Client: The target is a bacterial SET domain-containing protein.

Target sequence: MKTDKVVIKQSDIHGKGVFATRDFKAGEIILQWDKSVILSDVEFERLSDNEKQYVNFMEGVHVYMQEPEKYVNHSSNPNTIAKQFCDIATRDIKEGEEITSNYDEV

Starting binder: MNEEIRALRAEIEALMRELAASSPLNSQFQSLKKRFYRAVADDAPEEEMREIKEKLERLLEKLRAQQ

The predicted pose of the binder on its target:
């Protein structure tokens, strides 16, 4: 999938990844999450382990992530932070760079 | 799957069960849970599973100290 800001491509990190199609400045919103699918705790637990990998928890709700944000990969040196249901650049990002977040940081 | 990785997954699941009971809304727990399911889906190596376990252990220790 491709939008004005990102394209989904094969990643060197994991499976598919999300890549910048232009330069972004620190503080720019790269992705605003599609929140159309919110899961209850029961619905989450019923998912297969493979499906569970695509669920983000934020502000008390389980969001089943949609394309393209679904494919944002983990990095210990990320270029975004996930907050307020968005992926927000933490530094300048160059065209072609993979968009990543640190799954371990809140 | 080798016995070390199977044991690590079981330990991680136990840690996550305790965190789900005591601190279900903790953001770091939920992020590590996502990382775990990603690692399982990828058949990640022992080193990744051990790192996830260690981070969950440290989180649980931290949260217990805040009581």
């Amino acid at each position: 999938m491709k939008t004005d800001k990102v394209v989904i491509k094969q990643s060197d990190i994991h499976g598919k990844g999300v890549f910048a199609t232009r330069d972004f400045k620190a503080g720019e919103i790269i992705l605003q999450w599609d929140k159309s699918v919110i899961l209850s705790d029961v619905e989450f637990e019923r998912l297969s382990d493979n499906e569970k990998q695509y669920v983000n928890f934020m502000e008390g709700v389980h969001v089943y992530m949609q394309e393209p944000e679904k494919y944002v990969n983990h990095s210990s040196n990320p270029n975004t932070i996930a907050k307020q249901f968005c992926d927000i650049a933490t530094r300048d990002i160059k065209e072609g760079e993979e968009i990543t977040s640190n799954y371990d940081e809140v | 799957m080798n016995e070390e990785i199977r044991a690590l997954r079981a330990e991680i699941e136990a840690l996550m069960r305790e965190l789900a009971a005591s601190s279900p809304l903790n953001s770091q727990f939920q992020s590590l849970k996502k990382r775990f399911y990603r690692a399982v889906a990828d058949d990640a190596p022992e080193e990744e599973m051990r790192e996830i376990k260690e981070k969950l252990e440290r989180l649980l220790e931290k949260l217990r100290a805040q009581q």

Consultant: Every structure and binding outcome here is computed, with no measurement behind it.

Client: Would S27E, in the binder's second helix, be a gain or a loss for binding?

Consultant: The starting binder has no reliable pose, so its contacts, including Ser27's, are unknown. The prediction is neither one, and Ser27 stays. Glu27 rests against target Phe57 and hydrogen-bonds to the target's Glu59 backbone, without evident benefit.

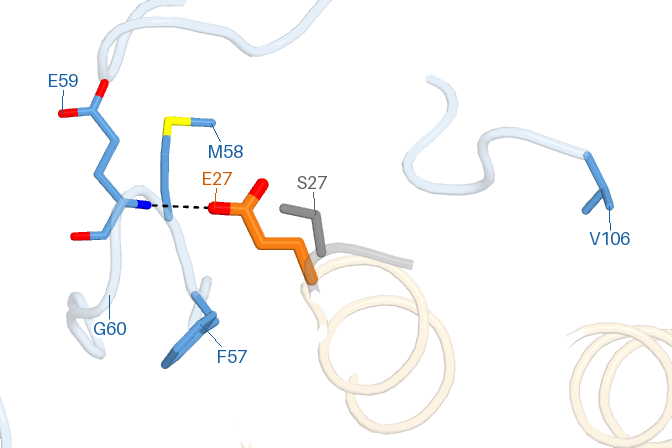
S27E, with the old side chain gray, the new one orange, and target residues including Phe57 and Glu59 blue. The close-ups each come from a single predicted structure, whose polar contacts are dashed; a bond that most other predictions lack is treated as absent in the text.

Client: How does binding shift, if at all, with S31D in the same helix?

Consultant: It is predicted to shift downward. The pose stays uncertain, so no contact explains why.

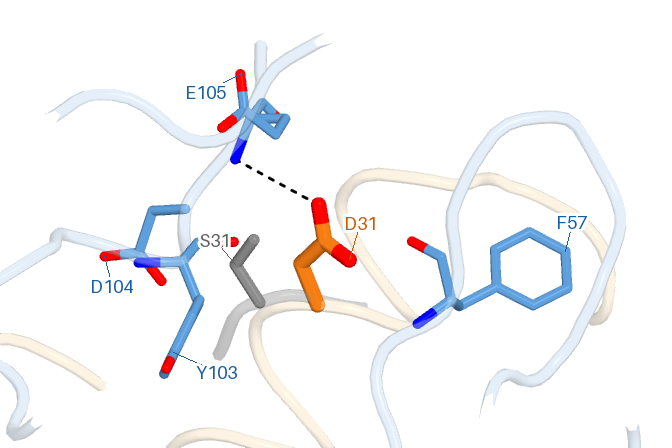
S31D with target Phe57, Tyr103, Asp104 and Glu105.

Client: Is the S31F variant a stronger binder?

Consultant: No, it is expected to bind about as well. The aromatic ring leaves the binder's placement unresolved.

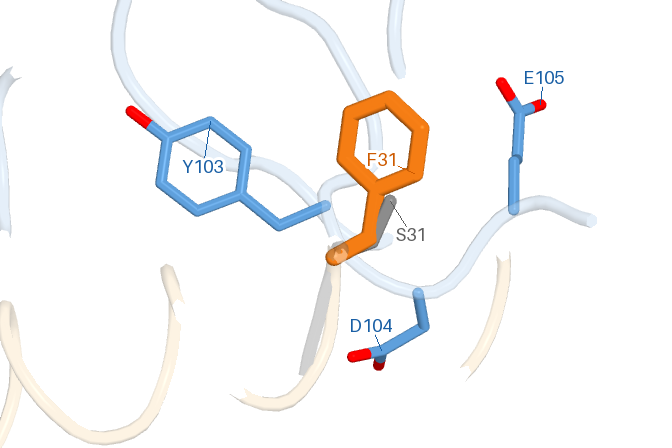
S31F with target Tyr103, Asp104 and Glu105.

Client: Would A41R, farther along that helix, be a gain or a loss?

Consultant: A predicted loss. Arginine may be too bulky here, though no dependable pose supports that guess.

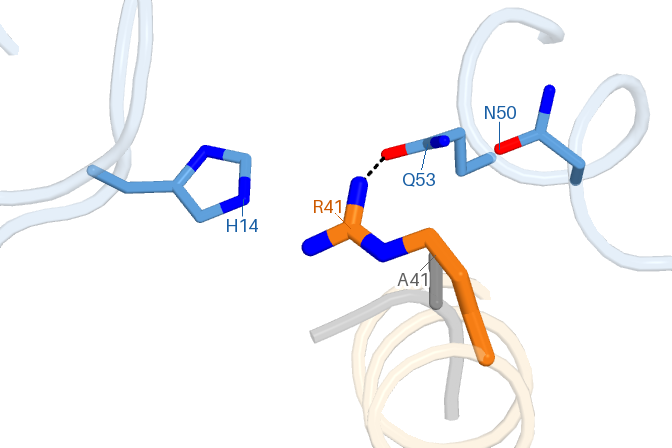
A41R with target His14, Asn50 and Gln53.

Client: Can you tell me how binding shifts with R38K, also in the second helix?

Consultant: In the predictions, it doesn't shift. Lysine preserves the positive charge, and the pose remains unsettled.

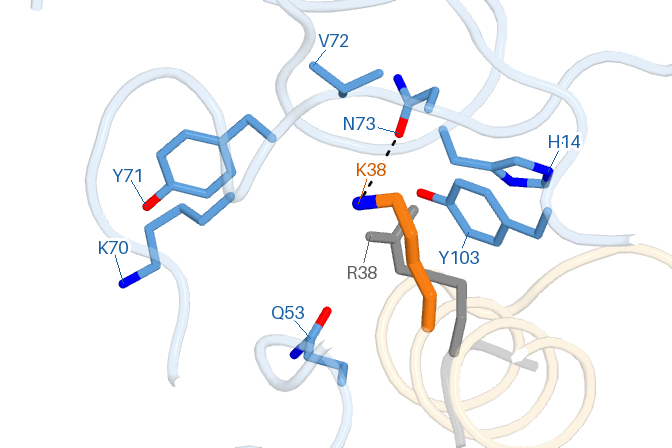
R38K with target residues including Gln53, Asn73 and Tyr103.

Client: Does S27R make a stronger binder?

Consultant: No, modelled binding is about the same, with no trustworthy pose. Neither charge tried at position 27 seems to help.

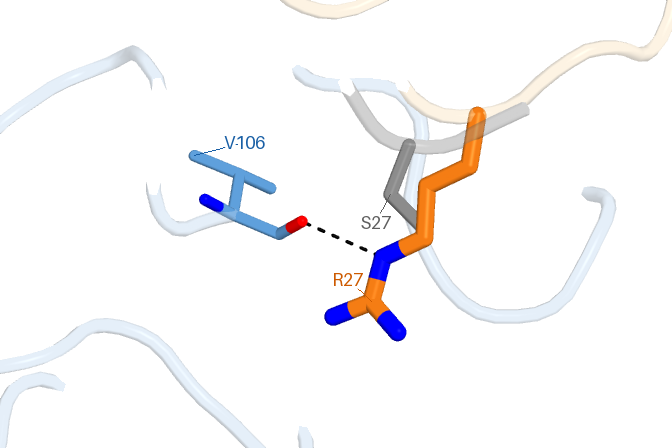
S27R with target Val106.

Client: Would R35L, midway along the helix, be a gain or a loss?

Consultant: Neither one, as computed. Leu35 lies against target His74 and Tyr103, but the substitution isn't kept.

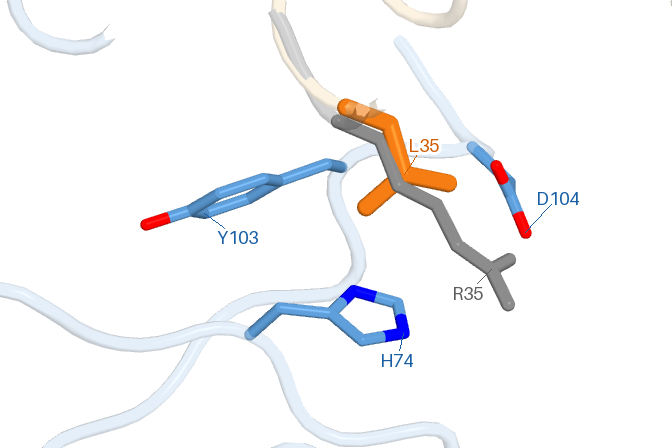
R35L with target His74, Tyr103 and Asp104.

Client: How does binding shift with R38L?

Consultant: Downward, by prediction, and the contacts are unresolved. Since lysine is tolerated, this position may prefer a polar tip.

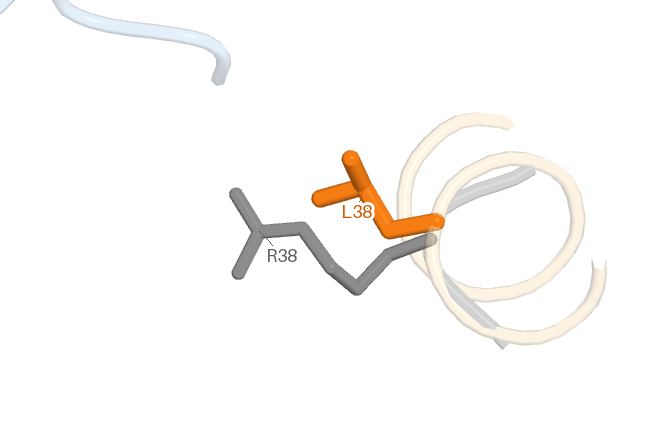
R38L, with the old binder laid onto the new pose and no target residue near enough to draw.

Client: Is the L25R variant, altered in the loop before the second helix, a stronger binder?

Consultant: Leu25's partners are unknown. Yes, the variant is predicted to be stronger, and it becomes the current lead. Arg25 forms a salt bridge with target Asp41, leans on target Phe57 and hydrogen-bonds to the target's Gly60 backbone. Leucine cannot make those polar links, which probably help hold the binder in place.

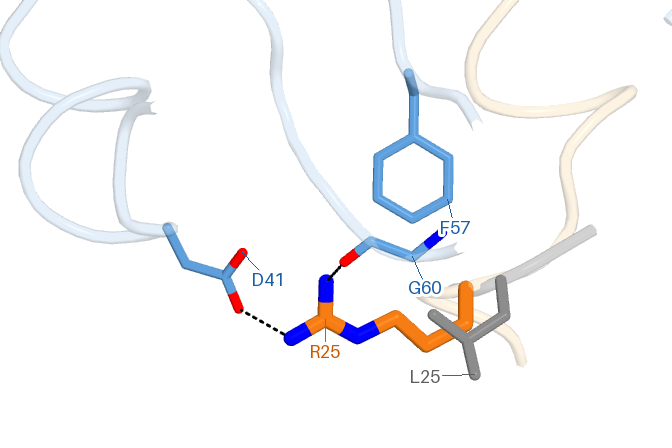
L25R with target Asp41, Phe57 and Gly60.

Client: Would adding A41T be a gain or a loss?

Consultant: In the current lead, Ala41 just grazes target Asn50 and Gln53. A loss is predicted. The pose becomes uncertain again, and with arginine also unfavorable, room here may be limited.

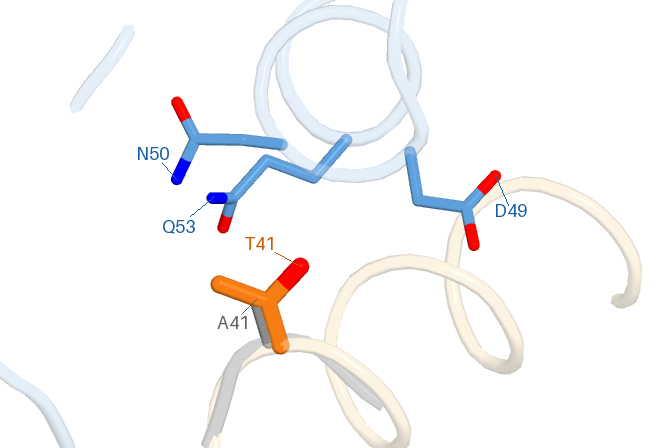
A41T with target Asp49, Asn50 and Gln53.

Client: How does binding shift, if at all, with K34I in the second helix?

Consultant: Lys34 hydrogen-bonds to the target's Asn56 and Gln53 backbone, and packs against its Asn56 and Tyr103. Computed binding shifts downward. Ile34 touches target Phe44, Val55, Asn56 and Phe57, but its side chain cannot hydrogen-bond. Neighboring contacts rearrange too, with binder Ser31 losing its backbone partner on the target. The new packing apparently cannot repay those losses.

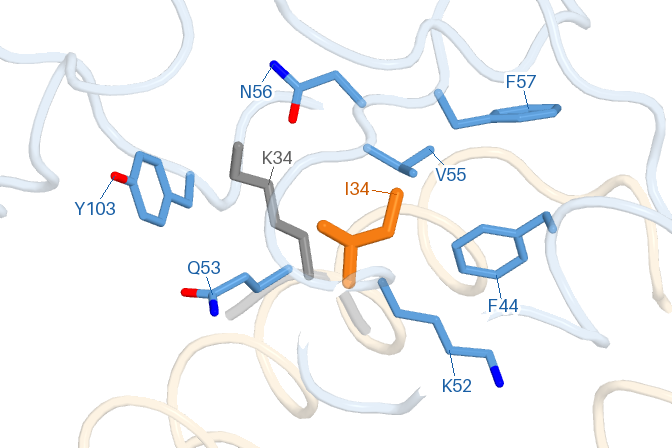
K34I with target residues including Phe44, Val55, Asn56 and Phe57.

Client: Is the D42N variant, late in that helix, a stronger binder?

Consultant: Asp42 touches and hydrogen-bonds to target His14. Yes, stronger in the predictions, so D42N joins L25R in the current lead. Asn42 still touches His14 without that hydrogen bond, while binder Arg38 leaves His14 and binder Arg35 gains contact with target Tyr103. Removing a negative charge may suit this acidic target, but the contacts give no clear explanation.

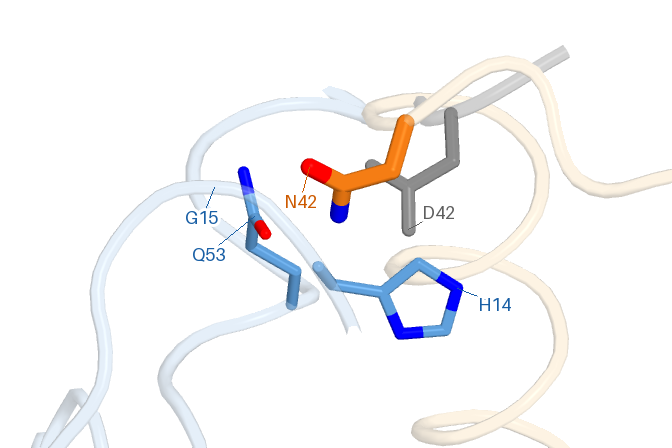
D42N with target His14, Gly15 and Gln53.

Client: Would R38E be a gain or a loss?

Consultant: Arg38 lies against the target's Gln53 and Tyr103 and hydrogen-bonds to its Asn73 and Tyr103. Neither gain nor loss is expected, so arginine stays. Glu38 touches and hydrogen-bonds to target His14 and Tyr103, and binder Lys34 and Asn42 pick up hydrogen bonds. Together with the earlier lysine and leucine variants, this suggests polarity matters more than the sign of the charge.

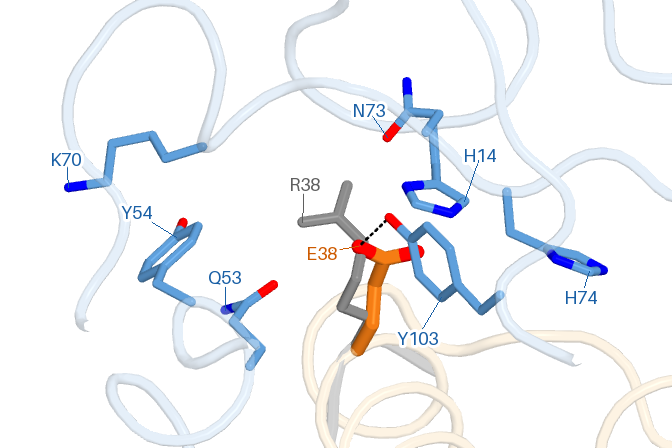
R38E with target residues including His14, Asn73 and Tyr103.

Client: Can you tell me how binding shifts with R35T?

Consultant: Arg35 rests on target His74 and Tyr103 and forms a salt bridge with target Asp104. Predicted binding shifts sharply downward. Thr35 only hydrogen-bonds to Asp104, and binder Lys55 loses its packing there. Leucine is tolerated in the starting binder, so failing to reach the rings may matter more than losing the charge.

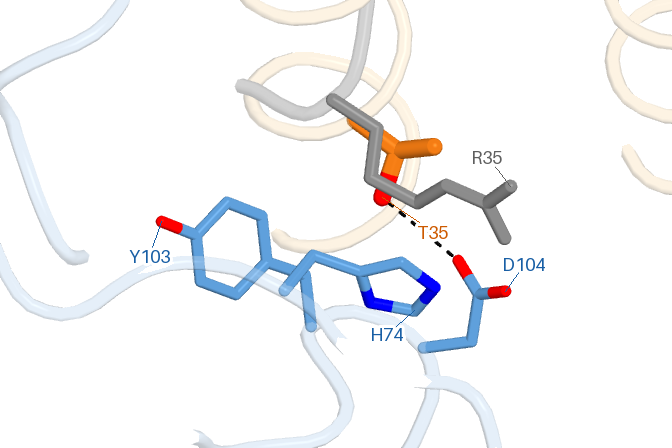
R35T with target His74, Tyr103 and Asp104.

Client: Is the K55R variant, in the third helix, a stronger binder?

Consultant: Lys55 sits against target Asp104 in a salt bridge. No, the variant is modelled as weaker. Arg55 makes the same contacts, so they don't account for the drop.

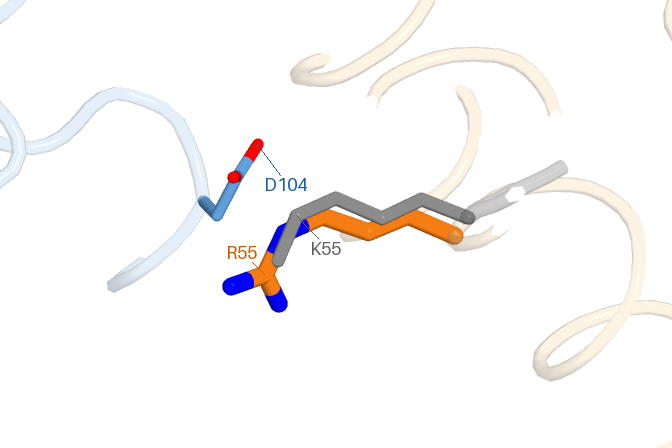
K55R with target Asp104.

Client: Would S31V be a gain or a loss?

Consultant: In the current lead, Ser31 hydrogen-bonds to the target's Tyr103 backbone. A large loss is predicted, and the binder can no longer be placed reliably. Valine lacks the hydroxyl and may be too short to compensate with new packing.

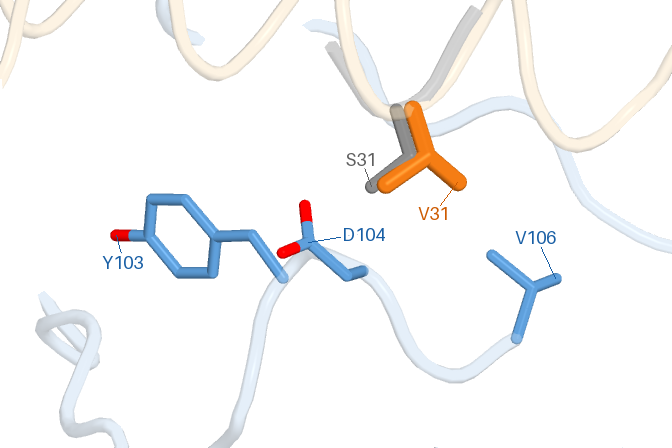
S31V with target Tyr103, Asp104 and Val106.

Client: How does binding shift, if at all, with S31W?

Consultant: This replaces the same serine bonded to the target's Tyr103 backbone. Predicted binding shifts far upward, and the variant becomes the current lead. Trp31 nestles against the target's Trp33, Asn56, Tyr103 and Val106 and hydrogen-bonds to its Phe57 backbone. Binder Lys34 regains its bond to the target's Gln53 backbone, while binder Ser27 leaves Val106. The indole probably fills a largely hydrophobic hollow while offering a hydrogen-bond donor. Phenylalanine lacks that donor, though its neutral result comes from the starting binder, making the comparison indirect.

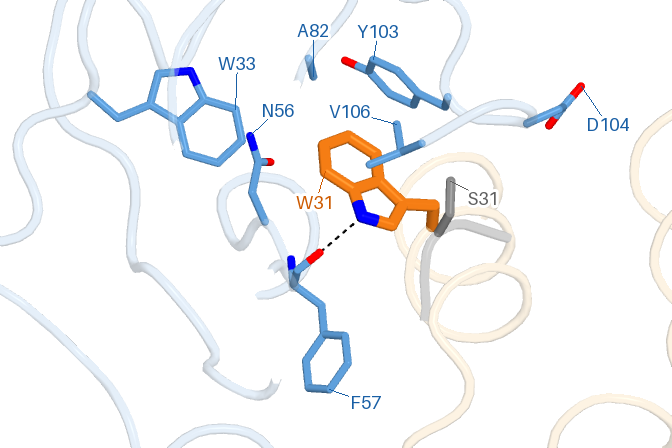
S31W with target residues including Trp33, Asn56, Phe57, Tyr103 and Val106.

Client: Which design is best overall?

Consultant: The L25R/D42N/S31W variant, which has a confidently modelled interface and is predicted to bind far better than the start.

Final sequence: MNEEIRALRAEIEALMRELAASSPRNSQFQWLKKRFYRAVANDAPEEEMREIKEKLERLLEKLRAQQ

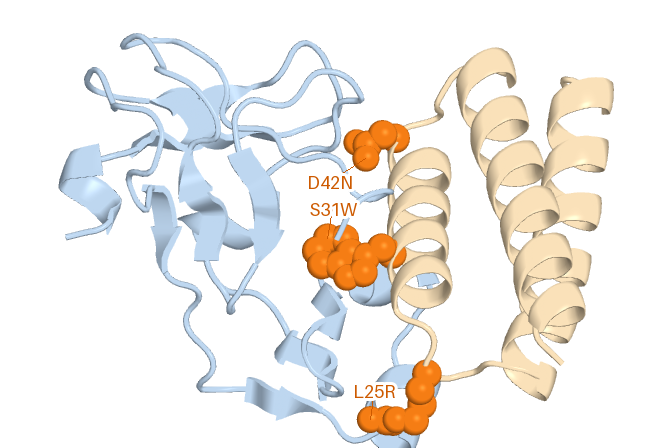
The whole final complex, with the target pale blue, the binder pale orange and side chains differing from the start as orange spheres.

Client: What does this target want from a binder?

Consultant: The predictions favor a helix face combining aromatic packing with long polar side chains. At binder position 31, they favor tryptophan reaching target Trp33 and Tyr103. They also favor arginine at loop position 25, paired with target Asp41, and asparagine over aspartate at 42, beside target His14.

Among the binder's other positions, 34 favors a lysine that hydrogen-bonds to target Asn56 and the Gln53 backbone, and 35 a side chain long enough to reach target His74 and Tyr103. Position 38 appears to accept a long polar residue of either charge, while 55 prefers lysine to arginine against target Asp104. Binder Gln30, Lys33 and Tyr37 also contact the target, but no variant tests them.

The predictions argue against valine or aspartate at 31, isoleucine at 34, threonine at 35, leucine at 38, and enlarging the binder's Ala41 to threonine or arginine.